# Editing a minibinder against the intersectin-2 EH domain

The target is an EH domain of mouse intersectin-2, a scaffold protein in endocytosis. Its site is largely helical, combining nonpolar side chains with glutamines, lysines and glycine-containing loops.

Target sequence: ERTKHDKQFDNLKPSGGYITGDQARTFFLQSGLPAPVLAEIWALSDLNKDGKMDQQEFSIAMKLIKLKLQGQQLPVVLPPIMKQPPMFS

Starting binder, 66 residues: SSSFFLSPAERAAIKFRANIIEDIVEDGGMTKRVARDFWRTIDGSKHSKKVKRAVLKLLIKAVENQ

A model of the two together, with the target as the first chain:
């Protein structure tokens, strides 16, 4: 699951480990979710509030998109387990 | 074949949703209700009828396999 998100992130050709908000928006629009919903997902997943998205934040956004497509509500605050980086040594 | 051609954007949109459908199926969560809610998202989108038809077929298959 996370490996799949990492490949998708790499396919967007990040610069310095980040994709821009425009790259993210273009990709996430493929979900078919309305733009206001995607803006909410962005706000939840942009952990550093720096207006760009790294690999971890991208994976969080993809998980939130999956929740919305399943008909579930977005959390008000991200659960701590979603914030865990997979490769921290 | 049976359909005309899909644009690169249409192919990407189908692939995006197929990947999510696959993830939901792997979780064991592709109920008829979830498929309906998923469909409502695509049905209201700007995507072509070709994309919508392809996604519907994937959803029907996913529900049948749960």
């Amino acid at each position: 699951e996370r490996t799949k998100h990492d490949k998708q992130f790499d396919n967007l050709k990040p610069s310095g480990g980040y994709i821009t908000g425009d790259q993210a928006r273009t990709f996430f629009l493929q979900s078919g979710l309305p733009a206001p919903v995607l803006a909410e997902i962005w706000a939840l997943s942009d952990l550093n509030k720096d207006g760009k998205m790294d690999q971890q934040e991208f994976s969080i956004a993809m998980k939130l998109i999956k929740l919305k497509l399943q008909g579930q509500q977005l959390p008000v605050v991200l659960p701590p387990i979603m914030k865990q980086p997979p490769m921290f040594s | 074949s049976s359909s005309f051609f899909l644009s690169p954007a249409e192919r990407a949109a189908i692939k995006f949703r197929a990947n999510i459908i696959e993830d939901i199926v792997e979780d064991g969560g592709m109920t008829k209700r979830v498929a309906r809610d998923f469909w409502r998202t695509i049905d209201g989108s700007k995507h072509s009828k070709k994309v919508k038809r392809a996604v519907l077929k994937l959803l029907i298959k996913a529900v049948e396999n749960q």

All structures and outcomes here are computed, so each verdict reflects a predicted interface and no measured affinity.

Initially, the binder's first helix lies across target Phe27, Gln30, Ser31, Met62, Ile65 and Lys66, while its second meets target Leu33 and Leu69 to Gly71. Edits always refer to the binder. Each candidate is made from, and compared with, the best design so far, called the current lead.

## Asn19Asp/Asp27His/Val34Gln

In the first helix, Asn19 grazes target Lys4 and Gln8, and Asp27 forms a salt bridge with target Lys66 near the like-charged Glu1. Val34, in the second, rests against target Gln70.

Predicted binding is far weaker, and the candidate cannot be placed reliably. Losing the salt bridge may contribute, but the edits cannot be separated.

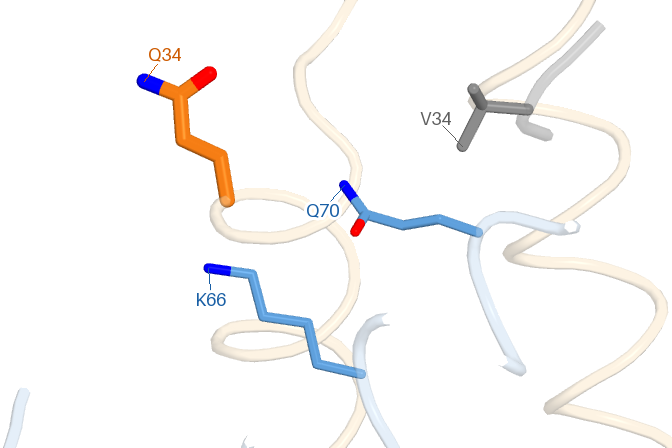
Val34Gln overlaid on the earlier pose, with the old side chain gray, the new one orange, and target Lys66 and Gln70 blue. These views use one predicted model apiece and draw its polar contacts as dashes; the discussion ignores those that don't recur across predictions.

## Phe16Tyr/Glu22Gln/Phe38Pro

First-helix Phe16 sits among target Phe27, Gln30, Ser31, Met62 and Ile65, and Glu22 pairs with target Lys4. Second-helix Phe38 contacts target Leu69.

The candidate is far inferior by the score and has no dependable pose. Tyrosine may bring an unwelcome hydroxyl into a largely nonpolar pocket, and proline may distort the second helix.

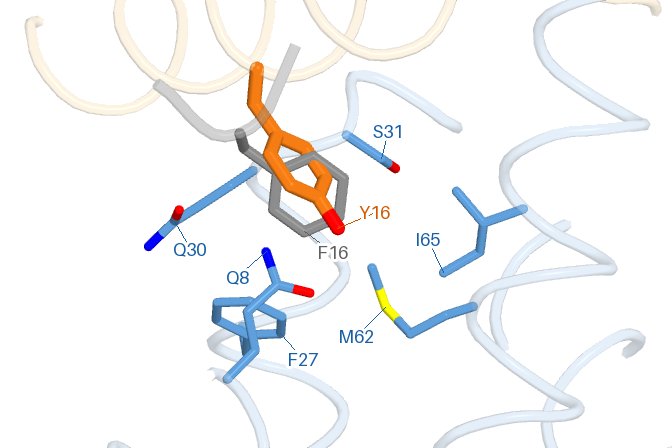
Phe16Tyr with target Phe27, Gln30, Ser31, Met62 and Ile65.

## Ala12Asn/Phe16Ser/Thr41Ser

Ala12 just reaches target Gln30, one turn from Phe16 in its pocket. Thr41, in the second helix, lies against target Leu33 and Leu69.

By the model, this candidate is much less likely to bind. Its placement is uncertain, but both serines remove nonpolar surface, which plausibly costs packing on each helix.

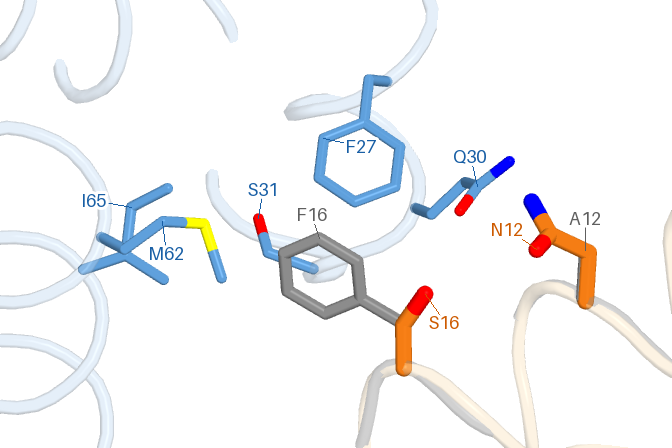
Phe16Ser and Ala12Asn overlaid on the earlier pose, near target Phe27, Gln30 and Met62.

## Phe16Leu/Val34Met/Asp37Ser

Phe16 occupies the pocket, while second-helix Val34 and Asp37 touch target Gln70 and Gly71, respectively.

Predicted binding is much weaker, and the starting design remains the current lead. No trustworthy arrangement emerges to explain why, although leucine may fill the pocket less well than an aromatic ring.

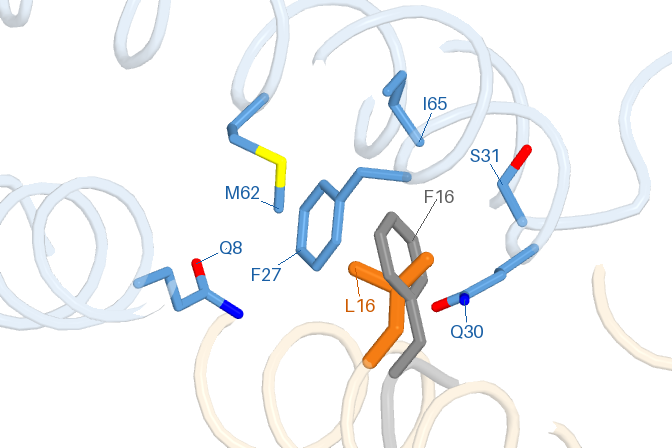
Phe16Leu among target Phe27, Ser31, Met62 and Ile65.

## Asp37Glu/Phe38Val/His47Phe

Asp37 and Phe38 meet target Gly71 and Leu69, respectively. His47, in a binder loop, skims target Leu29, Gln30 and Gly32.

The candidate is comparable by the score and is not kept. Glu37 reaches target Gln70 as well as Gly71, Val38 makes a backbone-to-backbone hydrogen bond with target Leu69, and Phe47 leans on target Gln30 and Gly32. These contacts may offset losing the ring at 38.

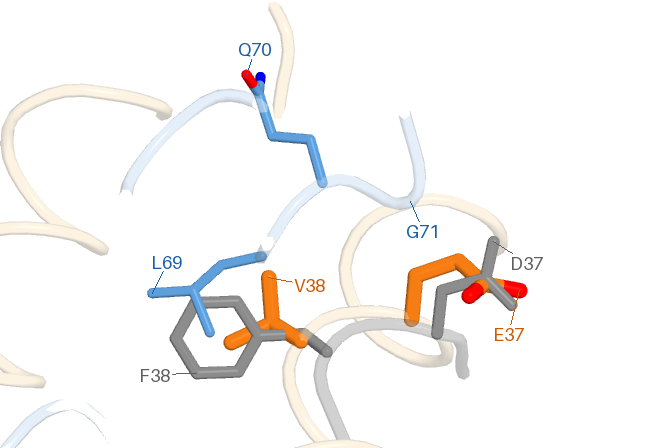
Asp37Glu and Phe38Val beside target Leu69, Gln70 and Gly71.

## Asp37Asn

Asp37 sits against target Gly71, just past the end of a target helix.

Predicted binding is stronger, and this candidate becomes the current lead. Asn37 keeps that contact and hydrogen-bonds to the backbone of target Gln70. Elsewhere, binder Phe16 gains contact with target Phe28, and binder Asn19 with target Lys4. The single edit earns the credit, probably because an amide can donate a hydrogen bond to the exposed carbonyls at a helix end, whereas a carboxylate cannot.

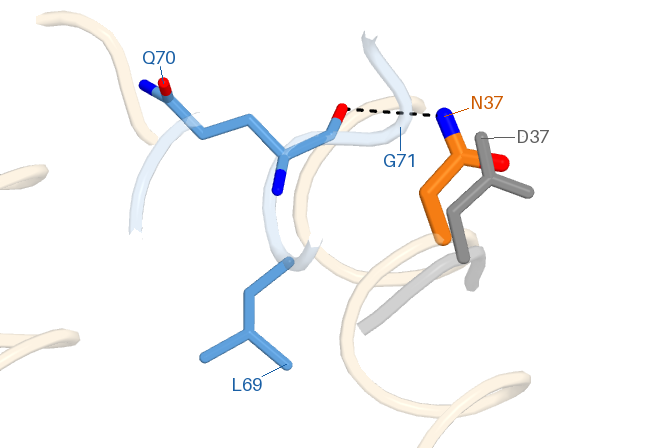
Asp37Asn beside target Leu69, Gln70 and Gly71.

## Ala13Gln/Asn19Glu/Thr41Val

First-helix Ala13 grazes target Gln30. Asn19 contacts target Lys4 and hydrogen-bonds to it through the binder backbone, while Thr41 meets target Gly32, Leu33 and Leu69.

This candidate is inferior by the score. Gln13 settles against target Gln30 and Glu19 bonds to target Gln8 instead of Lys4, but Val41 loses target Gly32. Binder Arg17 also loses its packing against target Ser31, and binder Glu22 its salt bridge. The scattered losses may together outweigh the gains.

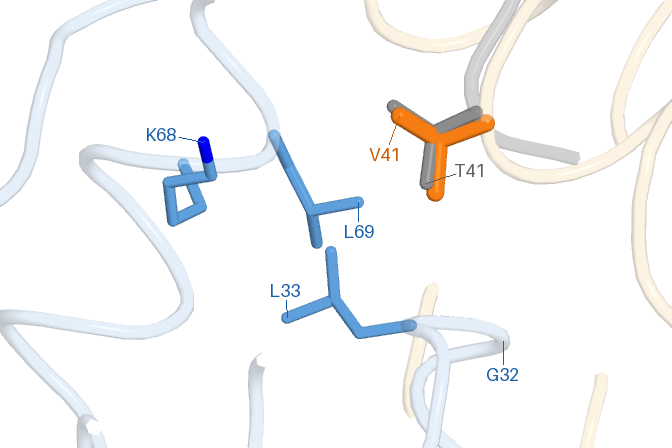
Thr41Val with target Gly32, Leu33, Lys68 and Leu69.

## Ala13Ser/Arg17Val/Phe38His

Ala13 lies at the fringe of target Gln30. A turn along, Arg17 hydrogen-bonds to the backbone of target Gln30 and Ser31. Phe38 meets target Leu69 through packing and a backbone hydrogen bond.

The candidate is more likely to bind, by the model, and all three edits carry forward. Ser13 and Val17 only brush target Gln30, His38 preserves the Leu69 interactions, and binder His47 gains a hydrogen bond to the Gln30 backbone. Removing a long cationic side chain may let the loop settle, but with the arginine's bonds gone, the contacts do not fully explain the gain.

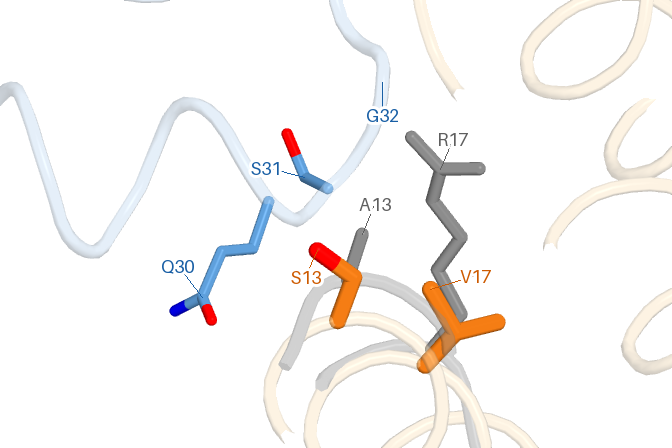
Arg17Val and Ala13Ser near target Gln30, Ser31 and Gly32.

## Phe16Leu/Asn19Gly/Glu22Asp

Phe16 now contacts target Phe27, Phe28, Gln30, Ser31 and Met62. Asn19 lightly touches target Lys4 and Gln8, and Glu22 forms a salt bridge with that lysine.

Predicted binding is weaker. Leu16 stays in the pocket but loses target Phe28, and Gly19 and Asp22 hardly reach target Lys4, although binder Val17 gains target Ser31. Poorer pocket filling and glycine's low helix propensity are plausible causes.

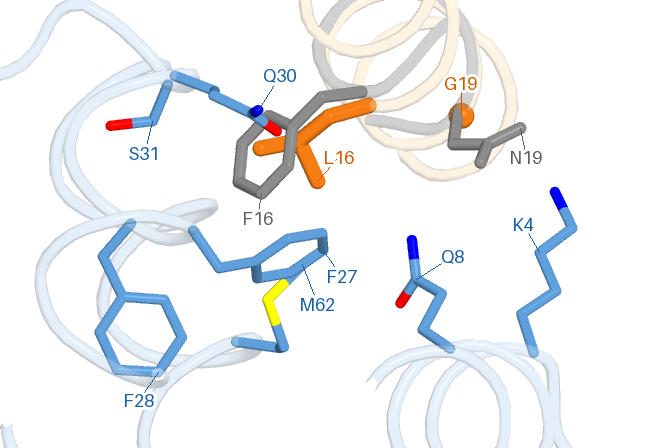
Phe16Leu and Asn19Gly with target Lys4, Gln8, Phe27, Phe28 and Met62.

## Ile24Asp/Asn37Thr/His38Ile

First-helix Ile24 lies along target Lys66 and Gln70. Asn37 touches target Gly71, and His38 has packing and a backbone bond with target Leu69.

By the score, the candidate is inferior. Asp24 hydrogen-bonds to target Gln70 but leaves Lys66, Thr37 shifts to target Gln70, and Ile38 lacks the backbone bond. The new polar contact may be a poor exchange for covering the lysine's hydrocarbon stem.

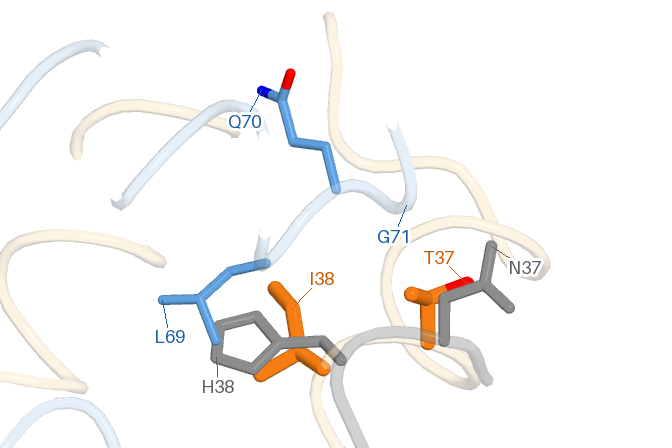
Asn37Thr and His38Ile next to target Leu69, Gln70 and Gly71.

## Phe16His/Ile24Thr/Thr41Ser

Phe16 fills the pocket, Ile24 covers target Lys66 and Gln70, and Thr41 spans target Gly32, Leu33 and Leu69.

The model makes this candidate far less likely to bind. His16 loses target Phe28, while Thr24 and Ser41 retain only glancing contacts. Each replacement is smaller and more polar, so reduced hydrophobic packing is the likely cost. A new salt bridge from binder Glu26 to target Lys4 does not compensate.

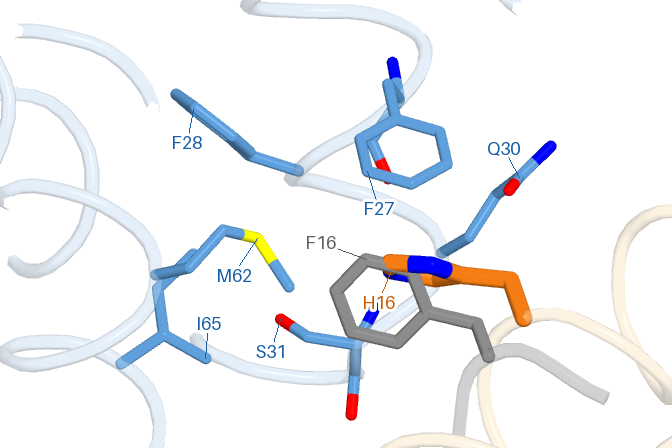
Phe16His among target Phe27, Phe28, Met62 and Ile65.

## Ser13Ile/Val17Asn/Glu22Asp

Ser13 and Val17 make only marginal contact with target Gln30, while Glu22 pairs with target Lys4.

This candidate is superior by the score and becomes the current lead. Ile13 rests against target Gln30, Asn17 hydrogen-bonds to that residue's backbone, and binder Asn37 gains contact with target Gln70. Asp22 gives up the salt bridge, which thus appears dispensable here. A closer fit around Gln30 probably helps, though no edit is isolated.

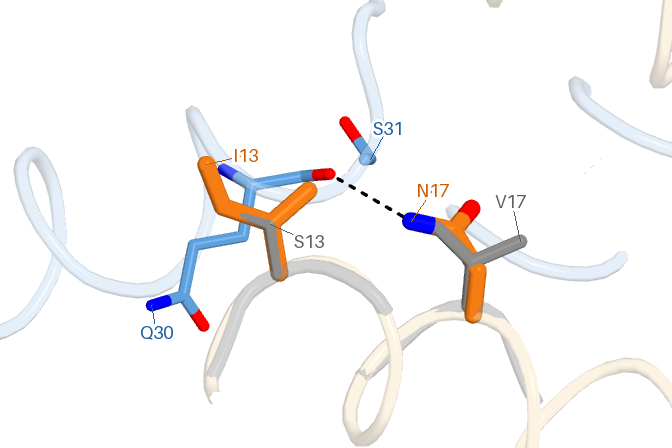
Val17Asn and Ser13Ile beside target Gln30 and Ser31.

## Phe16Tyr/Ile24Leu/His47Asn

In the current lead, Phe16 reaches target Ile65 in the pocket, Ile24 meets target Lys66 and Gln70, and His47 bonds to the backbone of target Gln30.

Predicted binding is far weaker. Tyr16 loses target Ile65, and Asn47 has no lasting contact. Leu24 keeps its partners, but binder Ile20 and Asp23 no longer lie against target Lys66. These seemingly conservative edits may shift the first helix and release the loop.

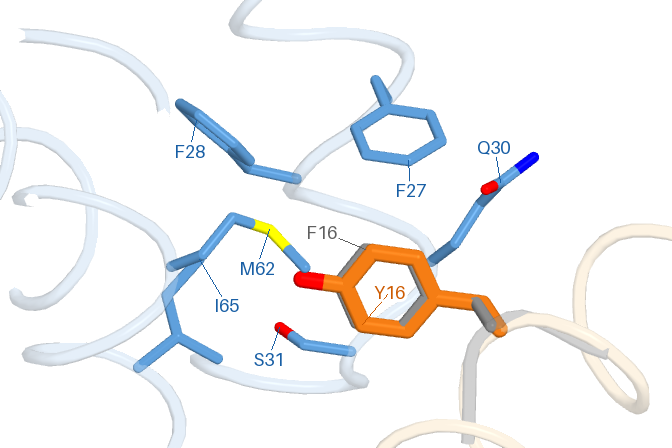
Phe16Tyr with target Phe27, Phe28, Met62 and Ile65.

## Ala9Glu/Asn37Asp/His38Phe

First-helix Ala9 has no regular target partner. Asn37 now bonds to the backbone of target Lys68 and Leu69 and touches Gln70 and Gly71, while His38 engages target Leu69.

Predicted binding is essentially unchanged, so the current lead stays. Glu9 remains unengaged, Asp37 keeps only target Gly71, Phe38 preserves the histidine's interactions, and binder His47 gains target Gly32. The earlier advantage of Asn37 may depend on context or be offset here.

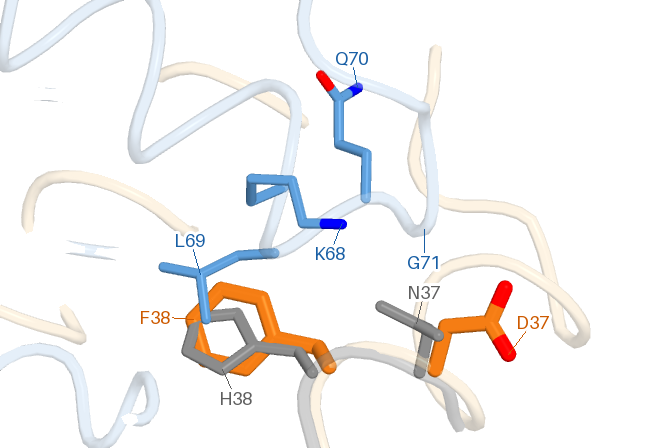
Asn37Asp and His38Phe beside target Lys68, Leu69, Gln70 and Gly71.

## Ser3Trp

Ser3 lies in the binder's N-terminal loop and makes no persistent contact with the target.

By the model, the candidate is about as likely to bind as the current lead, and it is not kept. Trp3 finds no partner either, presumably because it is too far from the site for its bulk to matter.

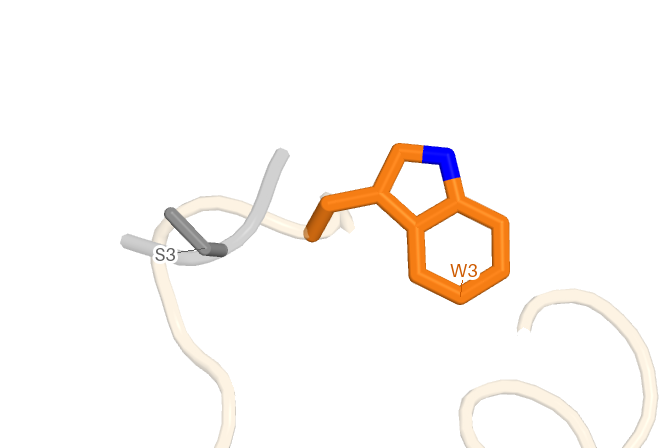
Ser3Trp, with no target residue near enough to draw.

## Phe16Met/Asn37Arg/Ser45Arg

Phe16 occupies the pocket, Asn37 bonds to the backbone of target Lys68 and Leu69, and loop residue Ser45 touches target Gly32.

The candidate is greatly inferior by the score. Met16 loses target Ile65, and Arg37 trades its position's hydrogen bonds for a positive charge near target Lys68. Arg45 retains target Gly32, but binder His38 and His47 lose their hydrogen bonds, and Asp23 its packing against target Lys66. Charge repulsion and poorer pocket filling may combine to loosen the interface.

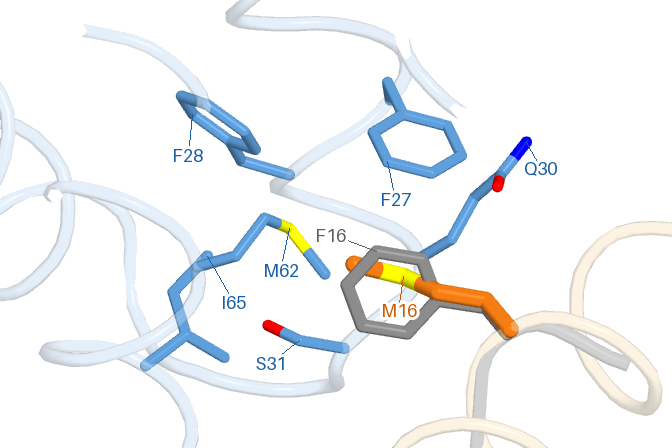
Phe16Met among target Phe27, Phe28, Met62 and Ile65.

## Ser2Pro/Ile13Ala/Asn37Asp

Ser2, in the N-terminal loop, has no stable partner. Ile13 contacts target Gln30, and Asn37 engages target Lys68 to Gly71.

The candidate is level by the score and is not carried forward. Pro2 stays free, Ala13 merely grazes target Gln30, and Asp37 retains only target Gly71. A new hydrogen bond from binder Arg33 to the backbone of target Gln70 may compensate.

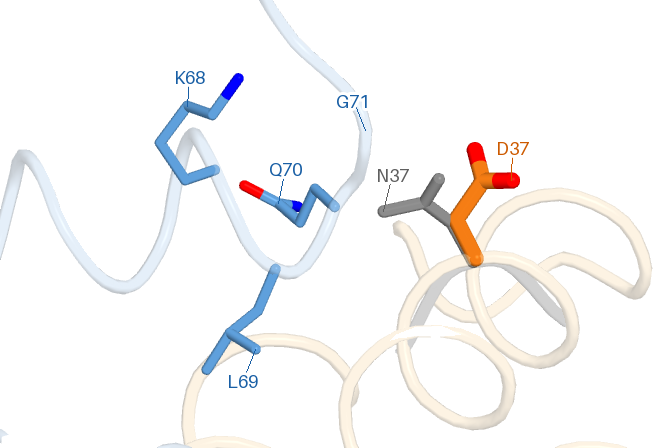
Asn37Asp near target Lys68, Leu69, Gln70 and Gly71.

## Ile13Thr/Asn19Asp/Thr41His

Ile13 rests against target Gln30, Asn19 skims target Lys4 and Gln8, and Thr41 contacts target Gly32, Leu33 and Leu69.

Predicted binding is about the same, and the current lead stands. Thr13 and Asp19 touch target Gln30 and Lys4, respectively, and hydrogen-bond to them through the binder backbone. His41 keeps target Leu33 and Leu69, and binder His47 bonds to the backbone of target Leu29. Binder positions 41 and 45 both lose target Gly32, so gains and losses may balance.

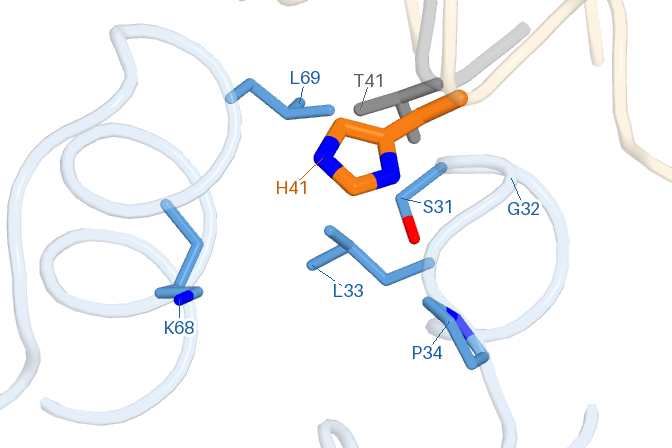
Thr41His with target Gly32, Leu33, Pro34 and Leu69.

## The final design and what the target favors

The best design is the Ser13Ile/Val17Asn/Glu22Asp candidate, which differs from the start by Ala13Ile/Arg17Asn/Glu22Asp/Asp37Asn/Phe38His. Its predicted binding is far stronger than the starting design's, and its interface is modelled with confidence.

Final sequence: SSSFFLSPAERAIIKFNANIIDDIVEDGGMTKRVARNHWRTIDGSKHSKKVKRAVLKLLIKAVENQ

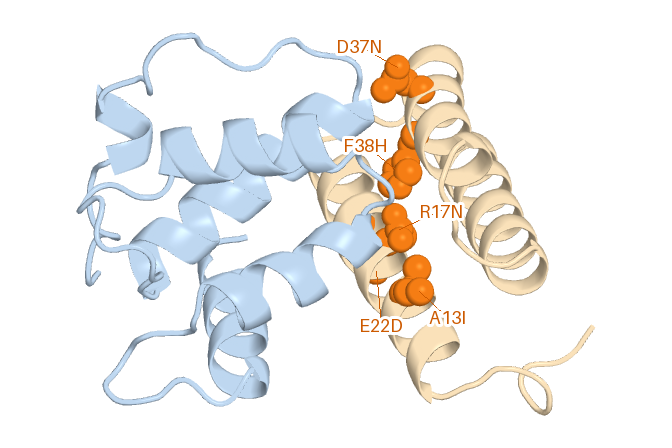
The final complex, with the target pale blue, the binder pale orange and side chains that differ from the start as orange spheres.

The predictions favor a nonpolar core on the binder's first helix: Phe16 in the pocket formed around target Phe27, Met62 and Ile65, Ile20 against target Lys66 and Leu69, and Ile24 along target Lys66 and Gln70. Every candidate replacing Phe16 or Ile24 is inferior by the score, although each carries other edits, and Ile20 is never varied. Beside this core, binder Asp23 and Asp27 form salt bridges with target Lys4 and Lys66.

Around the core, the model favors neutral polar side chains that can bond to target backbone: Asn17 and His47 at target Gln30, and Asn37 at the helix end around target Leu69. Only Asn37 shows a benefit in isolation, and aspartate there is later tolerated alongside other edits. Position 38 accepts histidine or phenylalanine, and position 41 threonine or histidine, all against target Leu69. Position 13 is permissive, and the salt bridge at 22 appears optional.

The predictions argue against smaller or more polar core residues, proline or glycine within the interface helices, and a positive charge at 37 near target Lys68, though this evidence comes from combined edits. Added bulk at the distant N-terminus brings no predicted benefit.